The target is a HIT family protein from the Patescibacteria group.

Target sequence: MENCVFCEIVAKKAPAFIVYEDDETIAFLDRYPQTLGHLQLVPKVHHRWIYELPDIGTFFATAQKIIRVIIPVLEADHVTLGTFGREVKHAHLWIVPQYKKEIGLQEGKQRQQEKPTQLAQLLKETLGGGVS

Starting antibody Fv, numbered sequentially along each chain: VH: DVQLQESGPSLVKPSQTLSLTCSVTGDFSTFPEWSWIRKFPGNRLEYMGFVDNSGDYYYNPSLKSRISITRDTSKNQYYLDLNSVTTEDTATYYCANLIEGYWGQGTLVTVSA VL: DIVLTQSPATLSVTPGNSVSLSCRASQSIGLLLHWYQQKSHESPRLLIKYAKFLDSGIPSRFSGSGSGTDFTLSINSVETEDFGMYFCQQSSKDPDTFGGGTKLEIK

Computed backbone of the complex, before any changes:
Amino acid sequence: MENCVFCEIVAKKAPAFIVYEDDETIAFLDRYPQTLGHLQLVPKVHHRWIYELPDIGTFFATAQKIIRVIIPVLEADHVTLGTFGREVKHAHLWIVPQYKKEIGLQEGKQRQQEKPTQLAQLLKETLGGGVS
Amino acid sequence: DVQLQESGPSLVKPSQTLSLTCSVTGDFSTFPEWSWIRKFPGNRLEYMGFVDNSGDYYYNPSLKSRISITRDTSKNQYYLDLNSVTTEDTATYYCANLIEGYWGQGTLVTVSA
Amino acid sequence: DIVLTQSPATLSVTPGNSVSLSCRASQSIGLLLHWYQQKSHESPRLLIKYAKFLDSGIPSRFSGSGSGTDFTLSINSVETEDFGMYFCQQSSKDPDTFGGGTKLEIK
């Protein structure tokens, strides 16, 4: 009885548009993005809340690395961060790019994330360039 | 390695349905999208549409009343049906995964009385 | 539909020289521009993805640059195997569209 969609994504049993993955974390596009490039960063080990992570510092260092890469690629003005847990009971961090000029999907004009496979692959290529 | 192979008739009469099969073998990506593209005489390329493993699809509006792209998951085959063809549908037809950049060899289909 | 305009239509070059091919989009497509090579009787071969990333197995004499509406494919020191058609493709907006192509031929 697995009732955690993020655990299913980590196990590759549920579909996701994955943009980054390392031994401890995975990042993928939000299914219902607030803005173009809205990501979920998730620990692979199931924790209920983000403050239960044994090393929250390293988790946020990973978030910082992702943010620094995606801002210039997406031409974002800045990023907002949020963490929640009422609906999905797996620790996660929202990484939500913000723009001075409206670009992309499901923001304001009932846009959706158009062509999420293309966006995910662009971000994956950009983030994978730093893996050695 | 991923290999794509188009198959089907090389000659189709006007008003008939053009039916092609794309057979895919080898290892391929986690998010496979299987597209059809055609190349007209004079080297103009037209994107026709795609289907993916989830059953999601997209058809170019220029063709949407005539086109159907389907999949048989048990055979890793992807099918193009283009209804009511005219001589203007004469082209080389390719199947492709445009995300990974894999293309079949192409098959020339001539529409002629 | 987004129109991709490639120039020049034909480019004649002596092997060993370098060339640049242009692709211009009718509206901004960010980095969602890809370059292909197609030789006679062959399928298209992906060279550059997302404007600047070299596809696996493609020689380093190929490079891409640009963003937004203006994109360039560069071939440093053209080799005889490089002659053929080159076209750009955008994946920013449905439907995907292709440029009209540039024919690279021996001078």

All structures and changes in binding described here are predictions from computation, not experimental observations.

## Design 1: light-chain K93D

On a first look, light-chain K93D is predicted to hurt binding. The substitution reverses a charge in CDR-L3, replacing a long, positive lysine with a short, negative aspartate. Neither this design nor the starting one can be placed reliably on the target, so contacts cannot explain the difference. The starting sequence is kept.

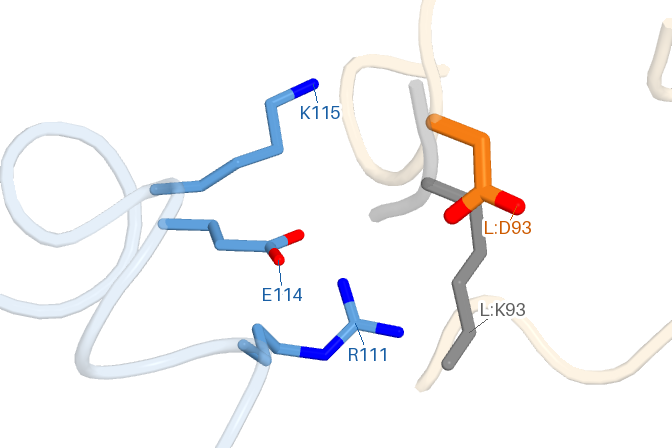
Light-chain K93D near target R111, E114 and K115, with the old side chain gray, the new one orange and target residues blue. The close-ups each come from a single predicted structure, whose polar contacts are dashed; some don't hold up in repeat predictions, and the text doesn't count them.

## Design 2: light-chain G30L

With light-chain G30L, predicted binding improves greatly. Glycine offers no side chain at this CDR-L1 position, and the starting design has no dependable binding mode. Leucine rests against target L74 and E75, where a helix gives way to a loop. Burying its nonpolar branch against L74 probably helps anchor the antibody. This becomes the best design so far.

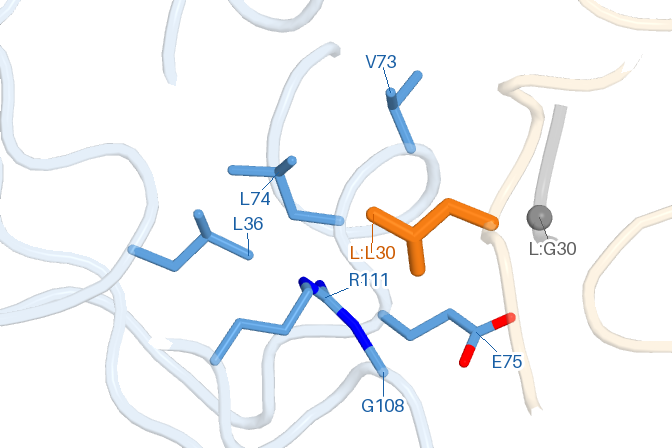
Light-chain G30L with target V73, L74 and E75.

## Design 3: light-chain L30Y

The binder with light-chain L30Y is predicted to underperform the best design so far. Tyrosine keeps leucine's contacts with target L74 and E75 and also reaches target L36. Touching more of the target is evidently not enough: a flat ring with a polar tip may fit here less well than a compact aliphatic group. Leucine stays.

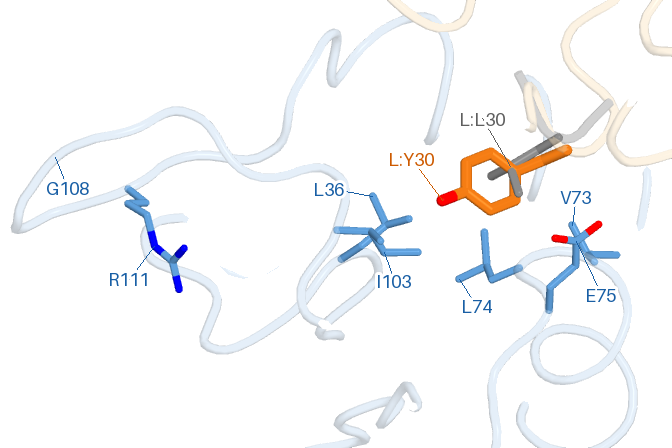
Light-chain L30Y with target L36, L74 and E75.

## Design 4: light-chain S91R

For the light-chain S91R variant, the prediction is weaker binding. In CDR-L3, the small serine lies against target Q118 and forms a hydrogen bond with it. With arginine, the complex no longer has a well-defined arrangement. The much longer side chain probably lacks room at such a close contact, and serine is retained.

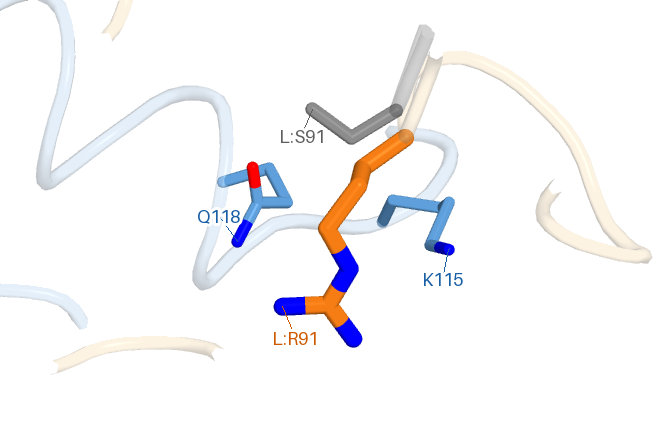
Light-chain S91R with target K115 and Q118.

## Design 5: light-chain L30Q

The light-chain L30Q variant should, by prediction, bind far less tightly than the best design so far. Leucine's contacts with target L74 and E75 give way to an uncertain binding mode. Glutamine is roughly as large but ends in a polar amide, which suggests that this position needs nonpolar surface as well as volume. Leucine remains.

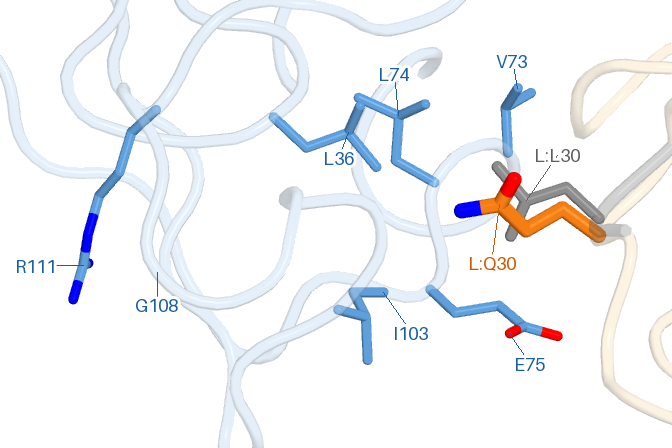
Light-chain L30Q with target V73, L74 and E75.

## Design 6: light-chain K93R

Light-chain K93R appears to help binding in the prediction. Lysine only grazes target E114 and K115, and arginine grazes K115 alone, so direct contact explains little. Nearby, however, light-chain S91 gains a backbone hydrogen bond to target K115. Arginine may settle CDR-L3 into a more favorable position while preserving the positive charge. The substitution is carried forward alongside G30L.

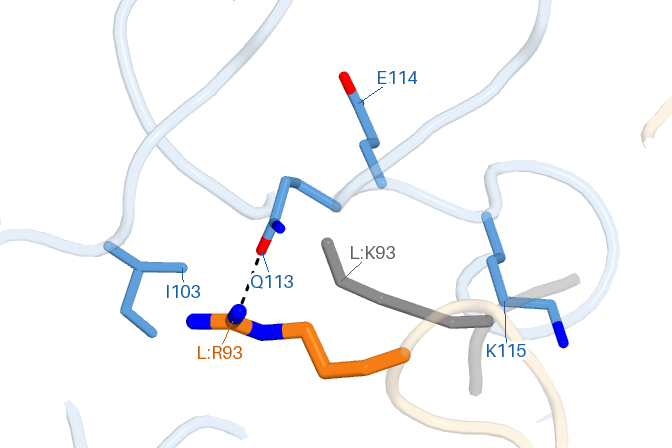
Light-chain K93R with target Q113, E114 and K115.

## Design 7: heavy-chain I99H

If heavy-chain I99H is made, binding is expected to suffer. Isoleucine in CDR-H3 sits against T117 and Q118 on a target helix. Histidine keeps these contacts and adds a hydrogen bond to Q118, while heavy-chain F31 comes to touch target T117 and Q121. These gains do not account for the decline; the ring may simply suit the site less well than a branched side chain. Isoleucine is kept.

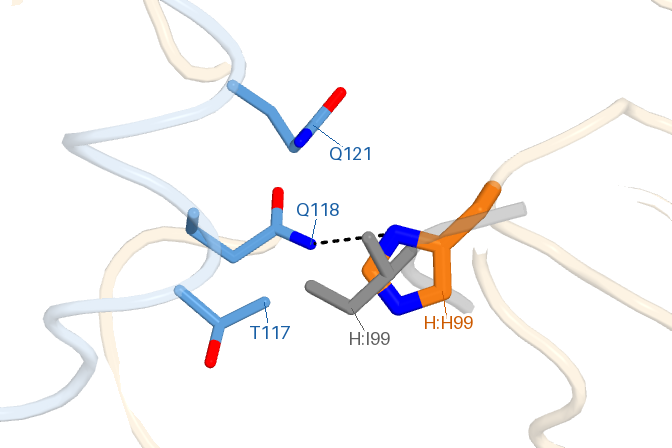
Heavy-chain I99H with target T117, Q118 and Q121.

## Design 8: light-chain Y50M

The binder with light-chain Y50M falls short of the best design so far in predicted binding. This CDR-L2 tyrosine lies along target Q121, L122 and E125 and hydrogen-bonds to Q118. Methionine covers the same stretch but loses the bond. Light-chain S91 also loses its hold on Q118, although light-chain F53 gains contact with target T126. Tyrosine probably helps organize the polar contacts around Q118, and it stays.

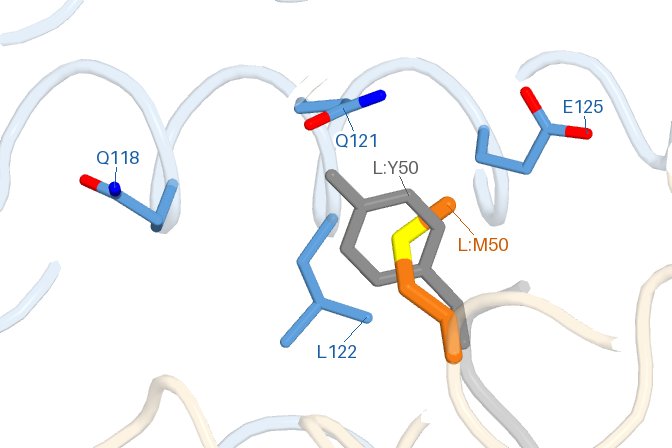
Light-chain Y50M with target Q118, Q121, L122 and E125.

## Design 9: light-chain F53L

For light-chain F53L, the computed result is poorer binding. Phenylalanine in CDR-L2 rests against target E125, whereas leucine hardly reaches it. A glutamate has nonpolar carbons below its charged tip, and the broad ring probably covers them better than the shorter leucine can. Phenylalanine is retained.

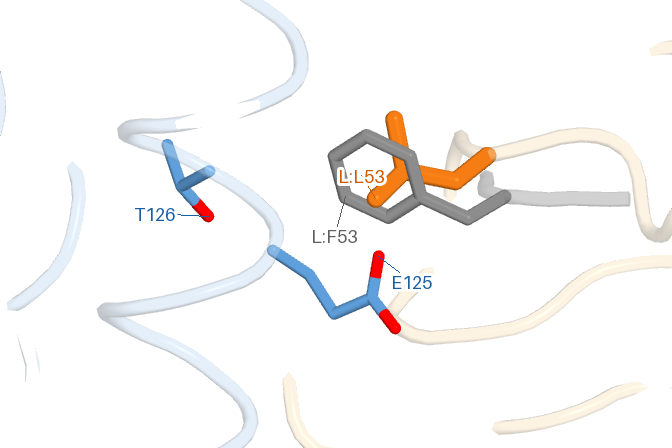
Light-chain F53L with target E125 and T126.

## Design 10: light-chain L31F

The light-chain L31F variant is expected to bind much less tightly than the best design so far. This CDR-L1 leucine contacts both V73 and L122, hydrophobic residues from separate helical stretches of the target. With phenylalanine, no reliable complex emerges. Both side chains are nonpolar, so the likely problem is the size and shape of the ring. Leucine is kept.

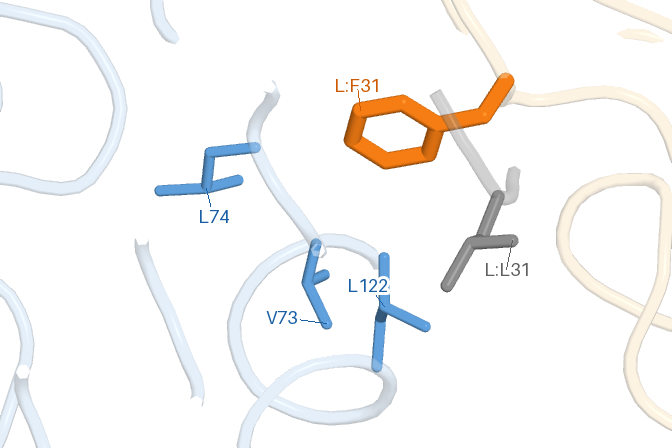
Light-chain L31F with target V73, L74 and L122.

## Design 11: heavy-chain I99F

Heavy-chain I99F seems to hurt predicted binding. Phenylalanine touches target T117 and Q118 just as isoleucine does, so the contacts give no clear reason. Together with the histidine result, this suggests that the site prefers a branched aliphatic group to a ring, whether polar or nonpolar. Isoleucine stays.

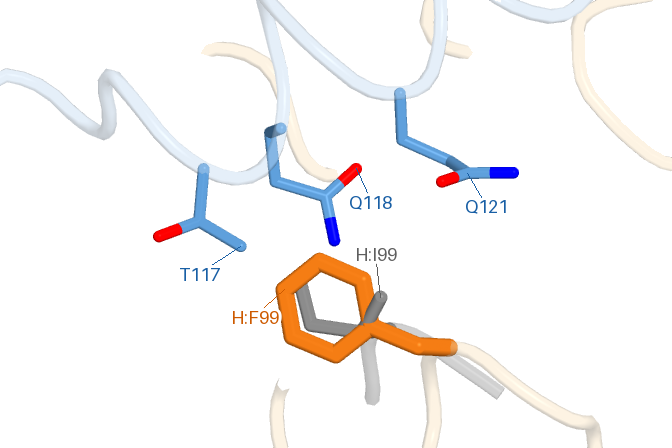
Heavy-chain I99F with target T117, Q118 and Q121.

## Design 12: light-chain F53Y

Making light-chain F53Y would probably compromise binding, according to the prediction. Tyrosine keeps the contact with target E125 and extends to T126, but across the interface light-chain S91 loses its backbone hydrogen bond to target K115. The added hydroxyl may shift how the antibody sits, gaining at one edge and losing at another. Phenylalanine remains.

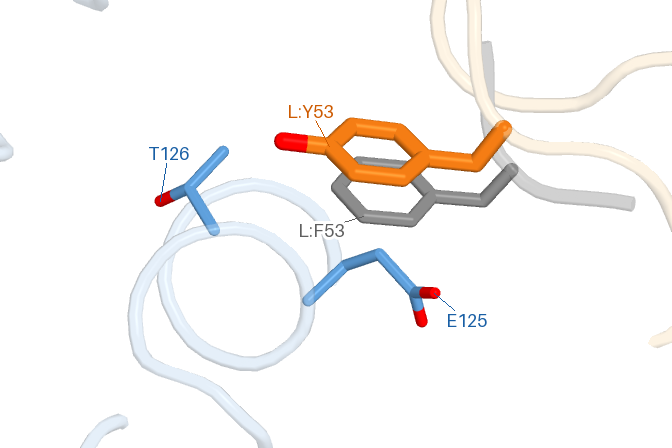
Light-chain F53Y with target E125 and T126.

## Design 13: light-chain D94N

The binder with light-chain D94N is predicted to outbind the best design so far. Aspartate in CDR-L3 lies against target K115 and forms a salt bridge with it. Asparagine gives up the bridge, keeps the contact and gains a backbone hydrogen bond to target E114. A neutral amide may be easier to accommodate beside this acidic residue, and an exposed salt bridge is often worth little. The substitution joins G30L and K93R.

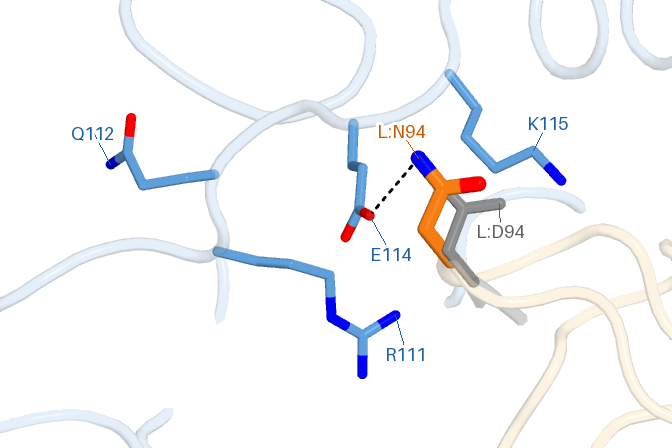
Light-chain D94N with target R111, E114 and K115.

## Design 14: light-chain L30N

For the light-chain L30N variant, modelled binding is far worse. Where leucine sits firmly against target L74 and E75, asparagine only brushes V73, L74 and L122. Light-chain S28 also loses its hydrogen bond to target E75. As with glutamine, an amide seems a poor partner for this largely hydrophobic patch. Leucine is retained.

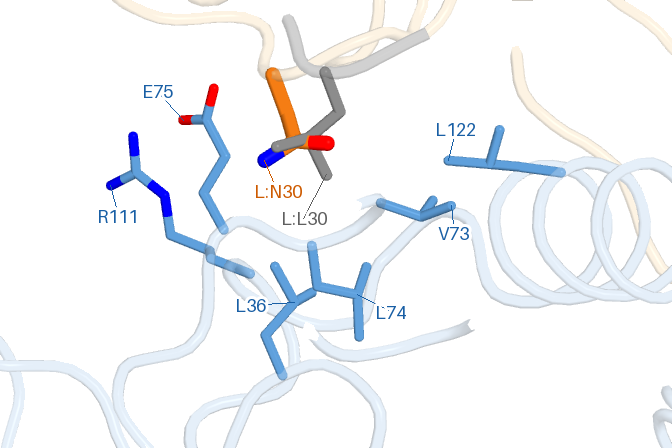
Light-chain L30N with target V73, L74, E75 and L122.

## Design 15: light-chain S91W

The light-chain S91W variant is expected to bind far less tightly than the best design so far. Serine nestles against target Q118, hydrogen-bonds to it and bonds through the backbone to K115. With tryptophan, the antibody cannot be positioned with confidence. Arginine and tryptophan differ in chemistry but are both large, which points to limited space. Serine stays.

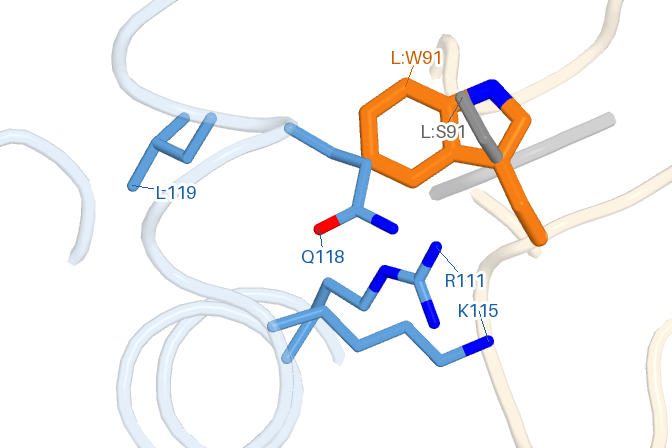
Light-chain S91W with target K115, Q118 and L119.

## Design 16: light-chain L31V

Light-chain L31V appears to weaken computed binding. The shorter valine still meets target L122 but no longer reaches V73, and light-chain S28 loses its hydrogen bond to target E75. With phenylalanine apparently too bulky and valine too short, leucine seems the right size to span this patch, and it is kept.

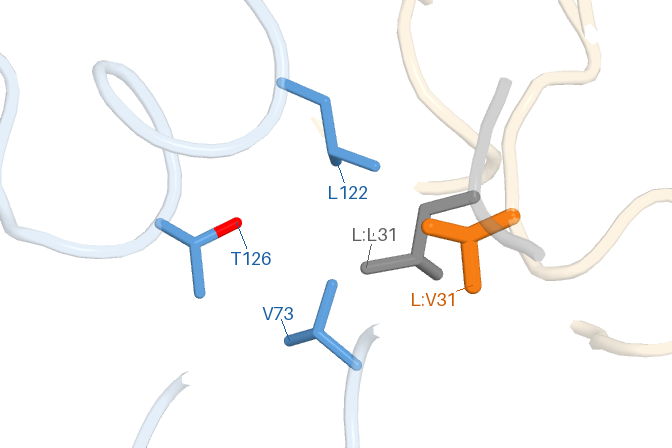
Light-chain L31V with target V73, L122 and T126.

## The resulting design

The best design overall carries light-chain G30L+K93R+D94N and an unchanged heavy chain. It is predicted to bind far better than the starting antibody, with a confidently modelled interface.

Final sequence: VH: DVQLQESGPSLVKPSQTLSLTCSVTGDFSTFPEWSWIRKFPGNRLEYMGFVDNSGDYYYNPSLKSRISITRDTSKNQYYLDLNSVTTEDTATYYCANLIEGYWGQGTLVTVSA VL: DIVLTQSPATLSVTPGNSVSLSCRASQSILLLLHWYQQKSHESPRLLIKYAKFLDSGIPSRFSGSGSGTDFTLSINSVETEDFGMYFCQQSSRNPDTFGGGTKLEIK

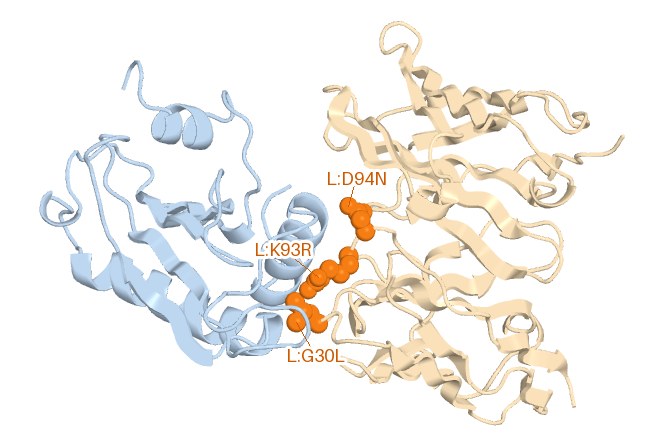
The whole final complex, with the target pale blue, the binder pale orange and the side chains that differ from the start as orange spheres.

## What this target wants from a binder

At the hydrophobic patch formed by target V73, L74 and L122, the predictions favor medium-sized aliphatic side chains. Light-chain L30 and L31 supply these, with light-chain L32 adding contact to L122 and light-chain S28 bonding to the neighboring E75.

Along the target helix from T117 to T126, they favor close shape matching combined with polar contacts. Target Q118 takes hydrogen bonds from light-chain Y50 and the small light-chain S91. Heavy-chain I99 and F31 cover target T117, while target E125 meets the ring of light-chain F53 and forms a salt bridge with light-chain K49.

At the target loop bearing E114 and K115, they favor backbone hydrogen bonds involving light-chain S91 and N94, with arginine at light-chain 93 probably helping indirectly. Light-chain D96 provides a salt bridge to K115.

The predictions argue most strongly against amides at light-chain 30, a ring at light-chain 31 and bulk at light-chain 91. They also disfavor rings at heavy-chain 99, tyrosine at light-chain 30, valine at light-chain 31 and the replacements tried for light-chain Y50 and F53. Extra contacts alone are a poor guide: the favored side chains appear to fit their sites while preserving the hydrogen bonds around them.